# A helical minibinder against a methylated-DNA--protein-cysteine methyltransferase

The binder covers a mixed surface on the methylated-DNA--protein-cysteine methyltransferase of an Oscillospiraceae bacterium. A charged loop lies beside short strands bearing hydrophobic side chains, and another loop leads from there into a helix.

Target sequence: MRQFIHTPIGILELCADQRKLRSVSLVEEIGESISNPILEKALTQLQEYFAQKRKEFELFFLANGTPFQIAVWSKMREIPYGKVVTYGQLAAAIGQPSAVRAVANAVGQNPLLILQPCHRVVASDGLGGFSAGLEAKRTLLHLEGVEISENKAFSEKYLFTFS

Starting binder, 88 residues: SGEERREFERAHREIVRLARSATPEQTPEVVRLIDELRDRFLGDEDAEELERELAEIQERYAFDLEGQREAWLRLLAKVYERFERRLQ

The predicted pose of the binder on its target:
């Protein structure tokens, strides 16, 4: 089952089964829609997020991946709205401080855009990369009230520290 | 039904075999197969509880493959038990 939504970052495709959301991804075209209650709930919450009326999601989803990917995505979900961390901070937080490149790859393979906030993970000296494109990353961070740092570290007021 | 039981037992046995020896790269396949087995053969209330447990295994054992395999086998035993109860 799938549903589509127009957003400031483009067209999002939401895929779900009967009980959980499975993916949120950026697509170029709207396709066939077959909705369900899970997709309707997710669509409503994403609309509220883009309207700046929601900062946290109340959705059930299963992001399937390797153990390393799961560790990265699980920790990434702890980053609050309007805050960022570096790839190095994320690597340290999962107990793998020397695996920064592997962490960056796992962040880029996130199947649940926005819900697992890969846009909140930045480089130590700027914005870094983004699987959905840097324009989308800038738009999401601006939406959350973060001032973008293109060629230098983000301001400390936006940096989050894991517990 | 007798055909439904035979189908479940074949799928369950194959998933147990994979789960016992899964590499990190095979983890997504094991998770998908357990999720499909549970979704196909169990009722909504059983499926929801076990689905949440499956997600917890993934996060808890991310760096402990042996523990992850053991947790999957315990979950697969629960799936079998719940399926048998449903047939009664």
């Amino acid at each position: 089952m799938r549903q589509f939504i127009h957003t400031p970052i483009g067209i999002l495709e939401l895929c779900a089964d009967q009980r959980k959301l499975r993916s949120v991804s950026l697509v170029e075209e709207i396709g066939e829609s077959i909705s369900n209650p899970i997709l309707e709930k997710a669509l409503t919450q994403l609309q509220e997020y883009f309207a700046q009326k929601r900062k946290e999601f109340e959705l059930f989803f299963l992001a399937n991946g390797t153990p390393f990917q799961i560790a990265v995505w699980s920790k990434m979900r702890e980053i609050p709205y309007g805050k960022v961390v570096t790839y190095g901070q994320l690597a340290a937080a999962i107990g793998q401080p020397s695996a920064v490149r592997a962490v960056a790859n796992a962040v880029g393979q996130n199947p649940l855009l926005i819900l697992q906030p890969c846009h909140r993970v930045v480089a130590s000296d700027g914005l870094g990369g983004f699987s959905a494109g840097l324009e989308a990353k800038r738009t999401l961070l601006h939406l959350e009230g973060v001032e973008i740092s293109e060629n230098k570290a983000f301001s400390e007021k936006y940096l989050f520290t894991f517990s | 039904s007798g055909e439904e039981r035979r189908e479940f037992e074949r799928a369950h046995r194959e998933i147990v075999r994979l789960a016992r020896s899964a590499t990190p790269e095979q983890t997504p396949e094991v998770v998908r197969l357990i999720d499909e087995l549970r979704d196909r053969f169990l009722g909504d209330e059983d499926a929801e509880e076990l689905e949440r447990e499956l997600a917890e295994i993934q996060e808890r054992y991310a760096f402990d493959l042996e523990g992850q395999r053991e947790a999957w086998l315990r979950l697969l035993a629960k799936v079998y038990e719940r399926f048998e109860r449903r047939l009664q």

All structures and binding effects here are computed predictions, with no experimental measurement behind them. Each candidate is made from, and compared with, the reference, meaning the best design so far. Edited residues always belong to the binder.

## The target's Asn64 loop and adjoining helix

The first candidate changes Pro28 to Gln and Asp39 to Trp, and is predicted to destabilize the complex. In the binder's second helix, Pro28 rests against target Gly65 and Thr66 and makes a backbone hydrogen bond to Asn64, while Asp39 pairs with target Arg19. The candidate has no reliable docked structure, and either edit could be responsible.

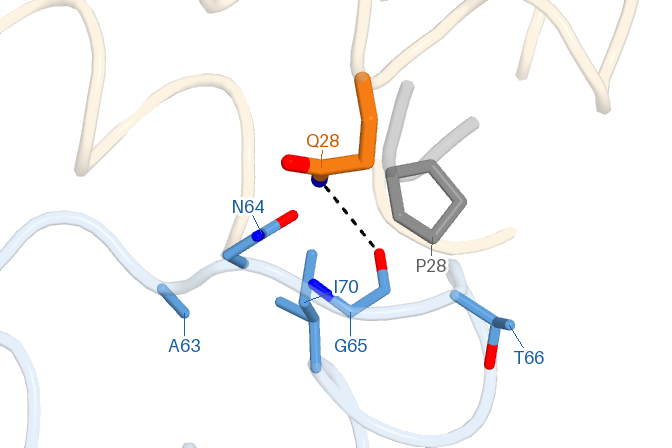
Pro28 to Gln near target Asn64, Gly65 and Thr66, with the old side chain gray, the new one orange and target residues blue. Here and below, any dashes link polar atoms that lie close in one sampled model; a bond that most other predictions lack is treated as absent in the text.

Pro28 to Ser, alone, is predicted to destabilize the complex. Its placement is too uncertain to read new contacts, but serine may be a poor substitute for a rigid, nonpolar ring against the target loop.

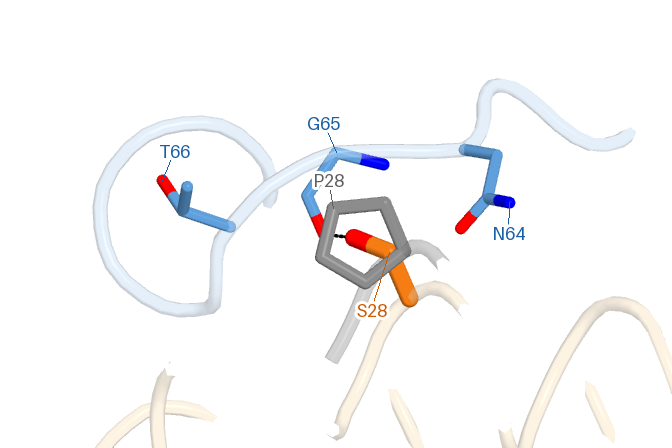
Pro28 to Ser beside target Asn64, Gly65 and Thr66.

Changing Glu59 to Ala, in the third helix, brings a predicted loss of stability. Glutamate hydrogen-bonds to target Ser74 and forms a salt bridge with Arg77. Alanine can do neither, a plausible cause, although no dependable binding arrangement emerges.

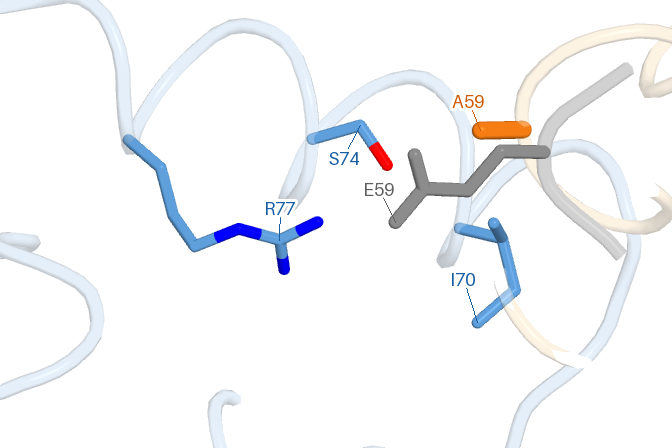
Glu59 to Ala with target Ile70, Ser74 and Arg77.

Together, Pro24 to Arg and Arg32 to Lys are predicted to destabilize the complex. Pro24 lies against target Pro67, whereas Arg32 only grazes Asn64. Losing the contact between the prolines could matter, but the docking is uncertain and the edits cannot be separated.

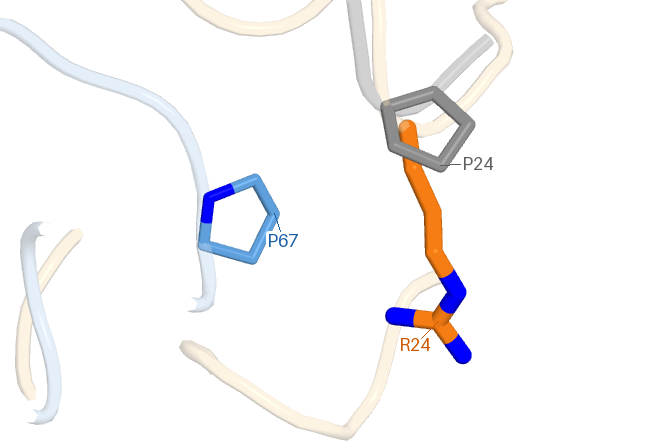
Pro24 to Arg beside target Pro67.

## The target's Arg19–Lys20 loop and the Ile70 helix

Ala47 to Glu leaves predicted stability about unchanged. The glutamate, in the third helix, keeps alanine's contact with target Arg19 and adds a salt bridge to it. Binder Asp39 loses its own bridge to that arginine, so one pairing may simply replace another. The edit is not kept.

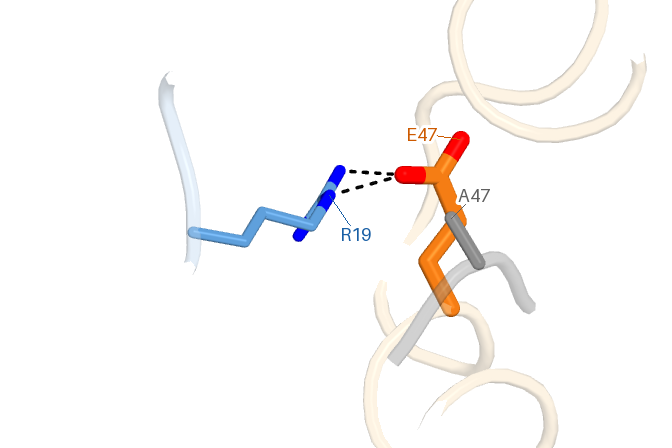
Ala47 to Glu beside target Arg19.

A candidate combining Gln58 to Arg with Phe63 to Leu is expected to destabilize the complex. Gln58 touches target Ile70, and Phe63, in the following loop, meets target Ala71 and Gln96. Without a trustworthy model of the new interface, the cause stays open.

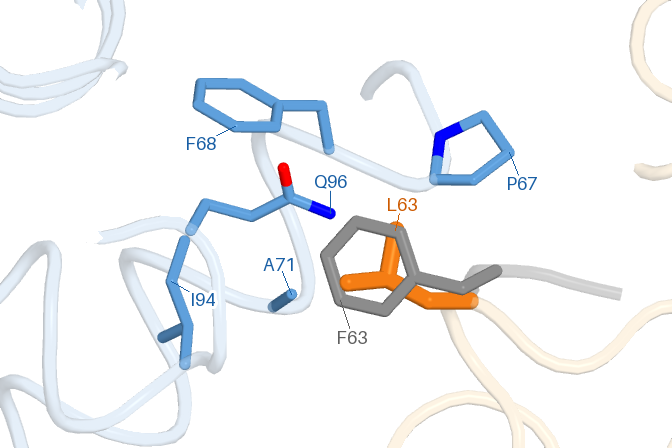
Phe63 to Leu with target Pro67, Phe68, Ala71, Ile94 and Gln96.

Glu51 to Asp is predicted to stabilize the complex and becomes the reference. Glutamate, in the third helix, contacts target Phe60 and pairs with Lys20, but lies near the negative Asp17. The shorter aspartate keeps the first two contacts, adds a bridge to Arg19 and, in this model, avoids Asp17. That better charge match may outweigh the loss of binder Glu59's hydrogen bond to Ser74.

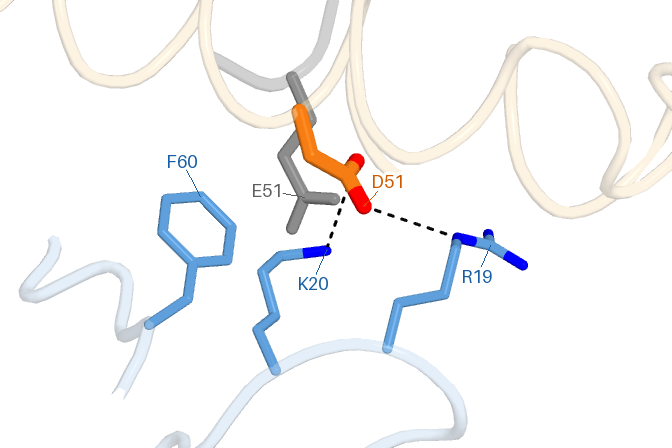
Glu51 to Asp with target Arg19, Lys20 and Phe60.

## The target's Asn64–Pro67 stretch and Asp17

Pro28 to Ser with Phe41 to Tyr is predicted to destabilize the complex. Phe41 has no consistent target contact, and the candidate cannot be placed reliably. Removing the proline from the target's Gly65 and Thr66 could suffice, given the result for serine alone.

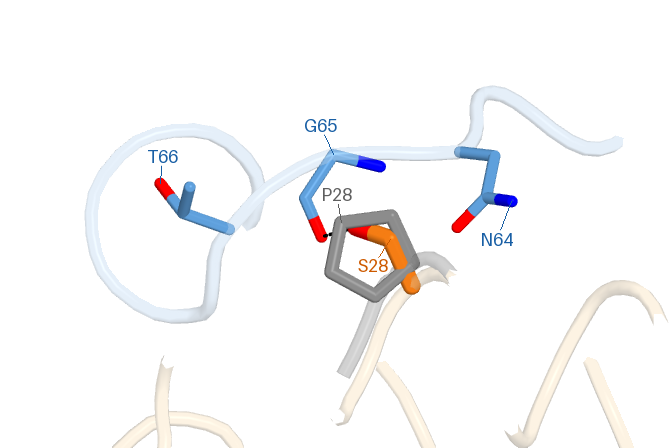
Pro28 to Ser near target Asn64, Gly65 and Thr66.

Pairing Pro28 to Ser with Gln68 to Arg gives a large predicted destabilization. Gln68, in the fourth helix, only brushes target Pro67. No convincing docked structure results, so arginine's share of the loss is unclear.

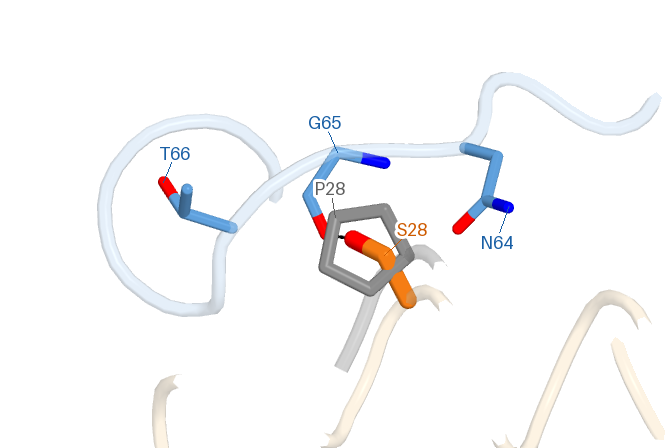
Pro28 to Ser with the target's Asn64, Gly65 and Thr66.

Asp39 to Glu with Gln68 to Leu is predicted to stabilize the complex, and both edits enter the reference. The local contacts do not explain this: position 39 trades its bridge to target Arg19 for proximity to the like-charged Asp17, and Leu68 still only skims Pro67. Elsewhere, binder Glu59 regains its hydrogen bond to Ser74, while Ala62 and Phe63 gain contacts with target Ala71 and Ile94, respectively. The binder may sit better overall, though neither edit can be credited alone.

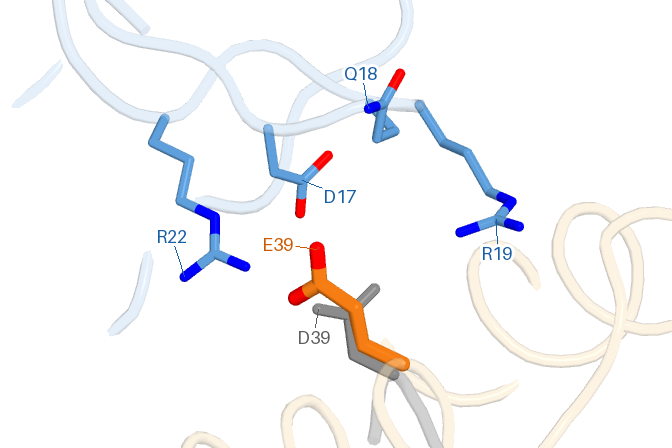
Asp39 to Glu with target Asp17, Gln18, Arg19 and Arg22.

Predicted stability falls when Glu39 to Arg accompanies Glu59 to Ser. Arg39 touches target Asp17, replacing a like-charge encounter, but comes near the positive Lys20. Ser59 keeps the hydrogen bond to target Ser74 and loses the Arg77 bridge. Alanine here also lacks the charge and also fares worse, suggesting that the bridge matters, although Arg39 may contribute.

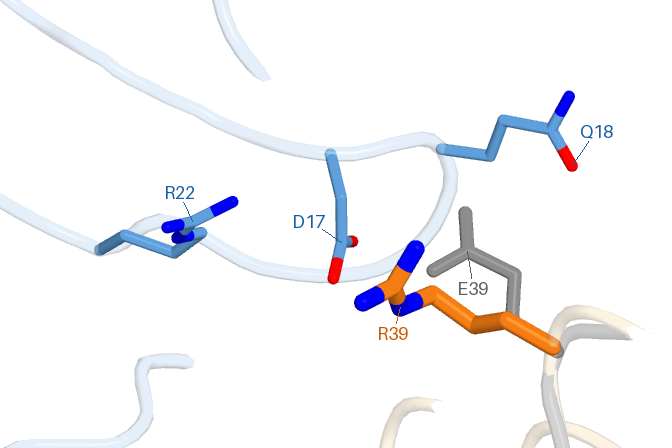
Glu39 to Arg with target Asp17, Gln18 and Arg22.

On the current reference, Pro28 to Ser alone is predicted to destabilize the complex strongly. Serine keeps the backbone hydrogen bond to target Asn64 and replaces the ring's contact with Gly65 by a hydrogen bond to that residue's backbone. Binder Pro24 also loses target Pro67, and binder Ala55 loses Phe60. The added hydrogen bond apparently cannot make up for the poorer fit.

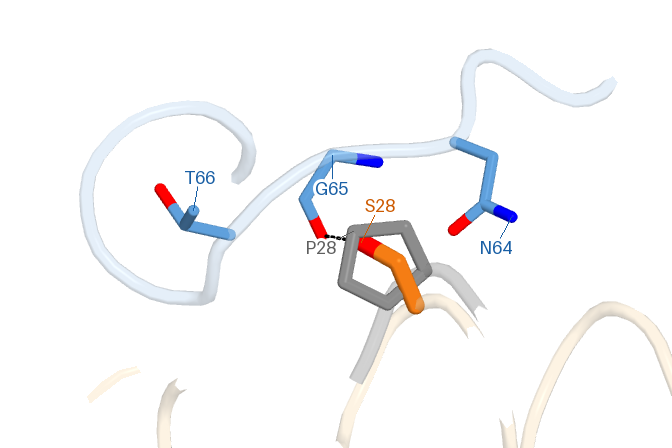
Pro28 to Ser at the target loop of Asn64, Gly65 and Thr66.

Pro28 to Gly with Ala55 to Pro also produces a large predicted destabilization. Glycine retains the Asn64 hydrogen bond but leaves target Gly65 uncovered. Pro55 adds target Leu62 to alanine's Phe60 contact, while binder Ala47 and Arg52 lose Arg19 and Phe60, respectively. Proline can distort the middle of a helix, so both edits are suspect.

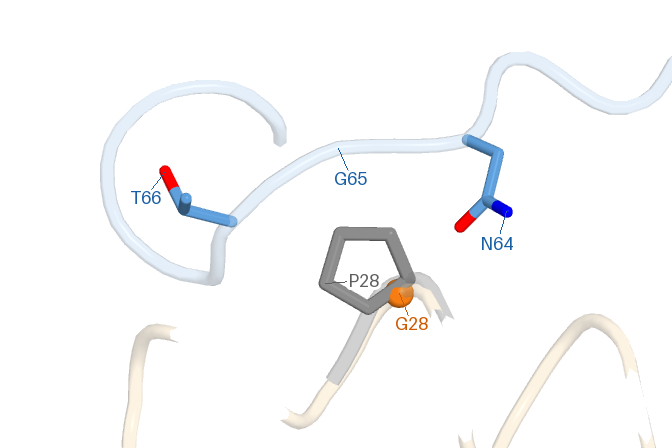
Pro28 to Gly beside target Asn64, Gly65 and Thr66.

## The target's charged loop and Leu62 strand

Arg38 to Ile is predicted to stabilize the complex and is carried forward. The arginine, in the second helix, sits near the target's positive Arg19 and Lys20. Isoleucine makes no lasting target contact, and binder Phe63 loses Ile94, so the benefit probably comes from relieving repulsion.

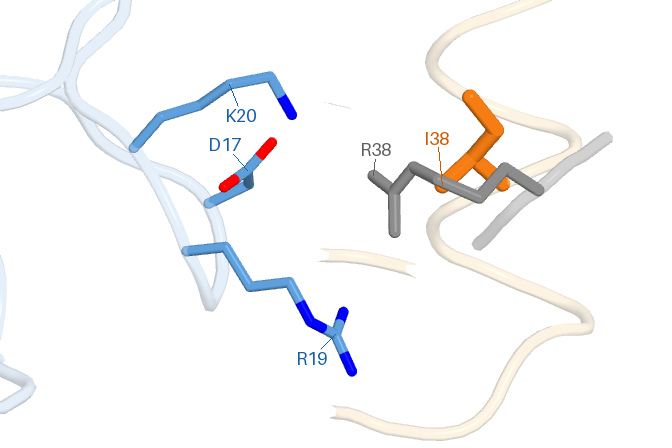
Arg38 to Ile with target Asp17, Arg19 and Lys20.

Asp35 to Glu with Glu39 to Asp has essentially no predicted effect on stability, and the reference stands. Position 35 keeps its bridges to target Lys20 and Arg22 and remains near Asp17. Position 39, which bridges to Arg19 in the current reference model, keeps that pairing and withdraws from Asp17. Binder Asp51 gains a bridge to Arg19 but approaches Asp17, and binder Asp44 loses Arg19. These and other shifts may roughly cancel.

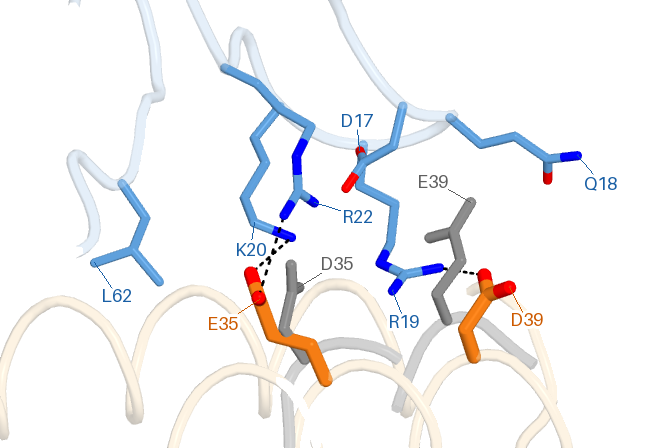
Asp35 to Glu and Glu39 to Asp with target Asp17, Gln18, Arg19, Lys20, Arg22 and Leu62.

Arg32 to Gln with Leu54 to Ser is predicted to destabilize the complex. Position 32 grazes target Asn64 either way, but Ser54 gives up leucine's light contact with target Leu62. Binder Asp35 loses both its Lys20 bridge and its proximity to Asp17. Serine may also support the third helix less well, though the cause is not isolated.

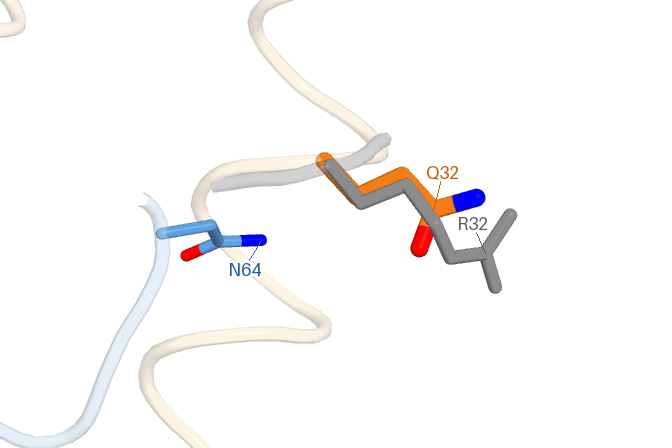
Arg32 to Gln beside target Asn64.

Asp35 to Leu with Ala62 to Lys is predicted to stabilize the complex, and both edits are kept. Leu35 gives up the bridges to target Lys20 and Arg22, escapes the repulsion from Asp17, and nestles against Lys20 and Leu62. Binder Lys62 extends alanine's Ala71 contact to target Ile70, plausibly through its hydrocarbon stem. Binder Ala55 also gains target Leu62, although Asp51 nears Asp17 and contacts with Ser74 and Gln96 diminish. Broader nonpolar contact may explain the gain, which belongs to the pair.

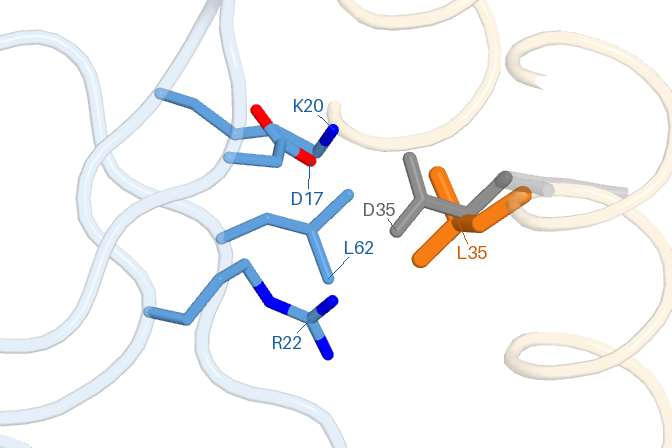
Asp35 to Leu with target Asp17, Lys20, Arg22 and Leu62.

## What the target surface favors

This last candidate is the best overall, with a confidently modelled interface and far greater predicted stability than the start. It carries Asp35 to Leu, Arg38 to Ile, Asp39 to Glu, Glu51 to Asp, Ala62 to Lys and Gln68 to Leu.

Final binder: SGEERREFERAHREIVRLARSATPEQTPEVVRLILELIERFLGDEDAEELDRELAEIQERYKFDLEGLREAWLRLLAKVYERFERRLQ

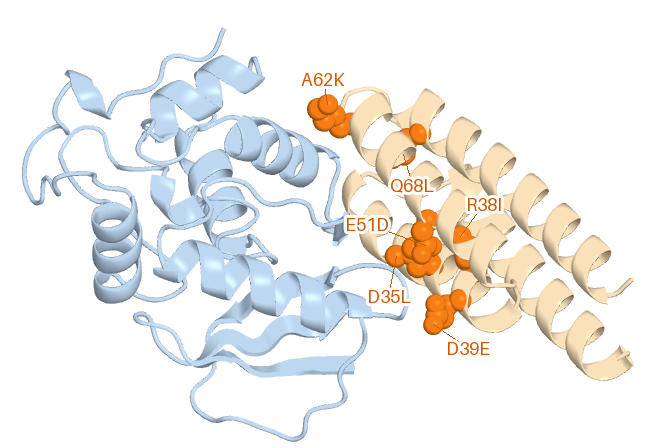
The final complex, with the target pale blue, the binder pale orange and side chains that differ from the start as orange spheres.

The predictions favor proline at binder position 28, against target Gly65 and Thr66, and glutamate at 59, reaching Ser74 and Arg77. Every candidate replacing either fares worse. Pro24, against target Pro67, also seems worth keeping, though it is only changed within a pair.

Near target Arg19 and Lys20, they favor a short acid at binder position 51 and an uncharged residue such as isoleucine at 38. Nearby positive charge appears costly, while another acid at 47 adds no clear benefit.

With less certainty, because the evidence comes from paired edits, they favor leucine at 35 against target Lys20 and Leu62, alanine rather than proline at 55 over Phe60, and lysine's long side chain at 62 across Ile70 and Ala71. Across this surface, the predictions favor preserving close nonpolar fit and avoiding like charges over simply adding polar bonds.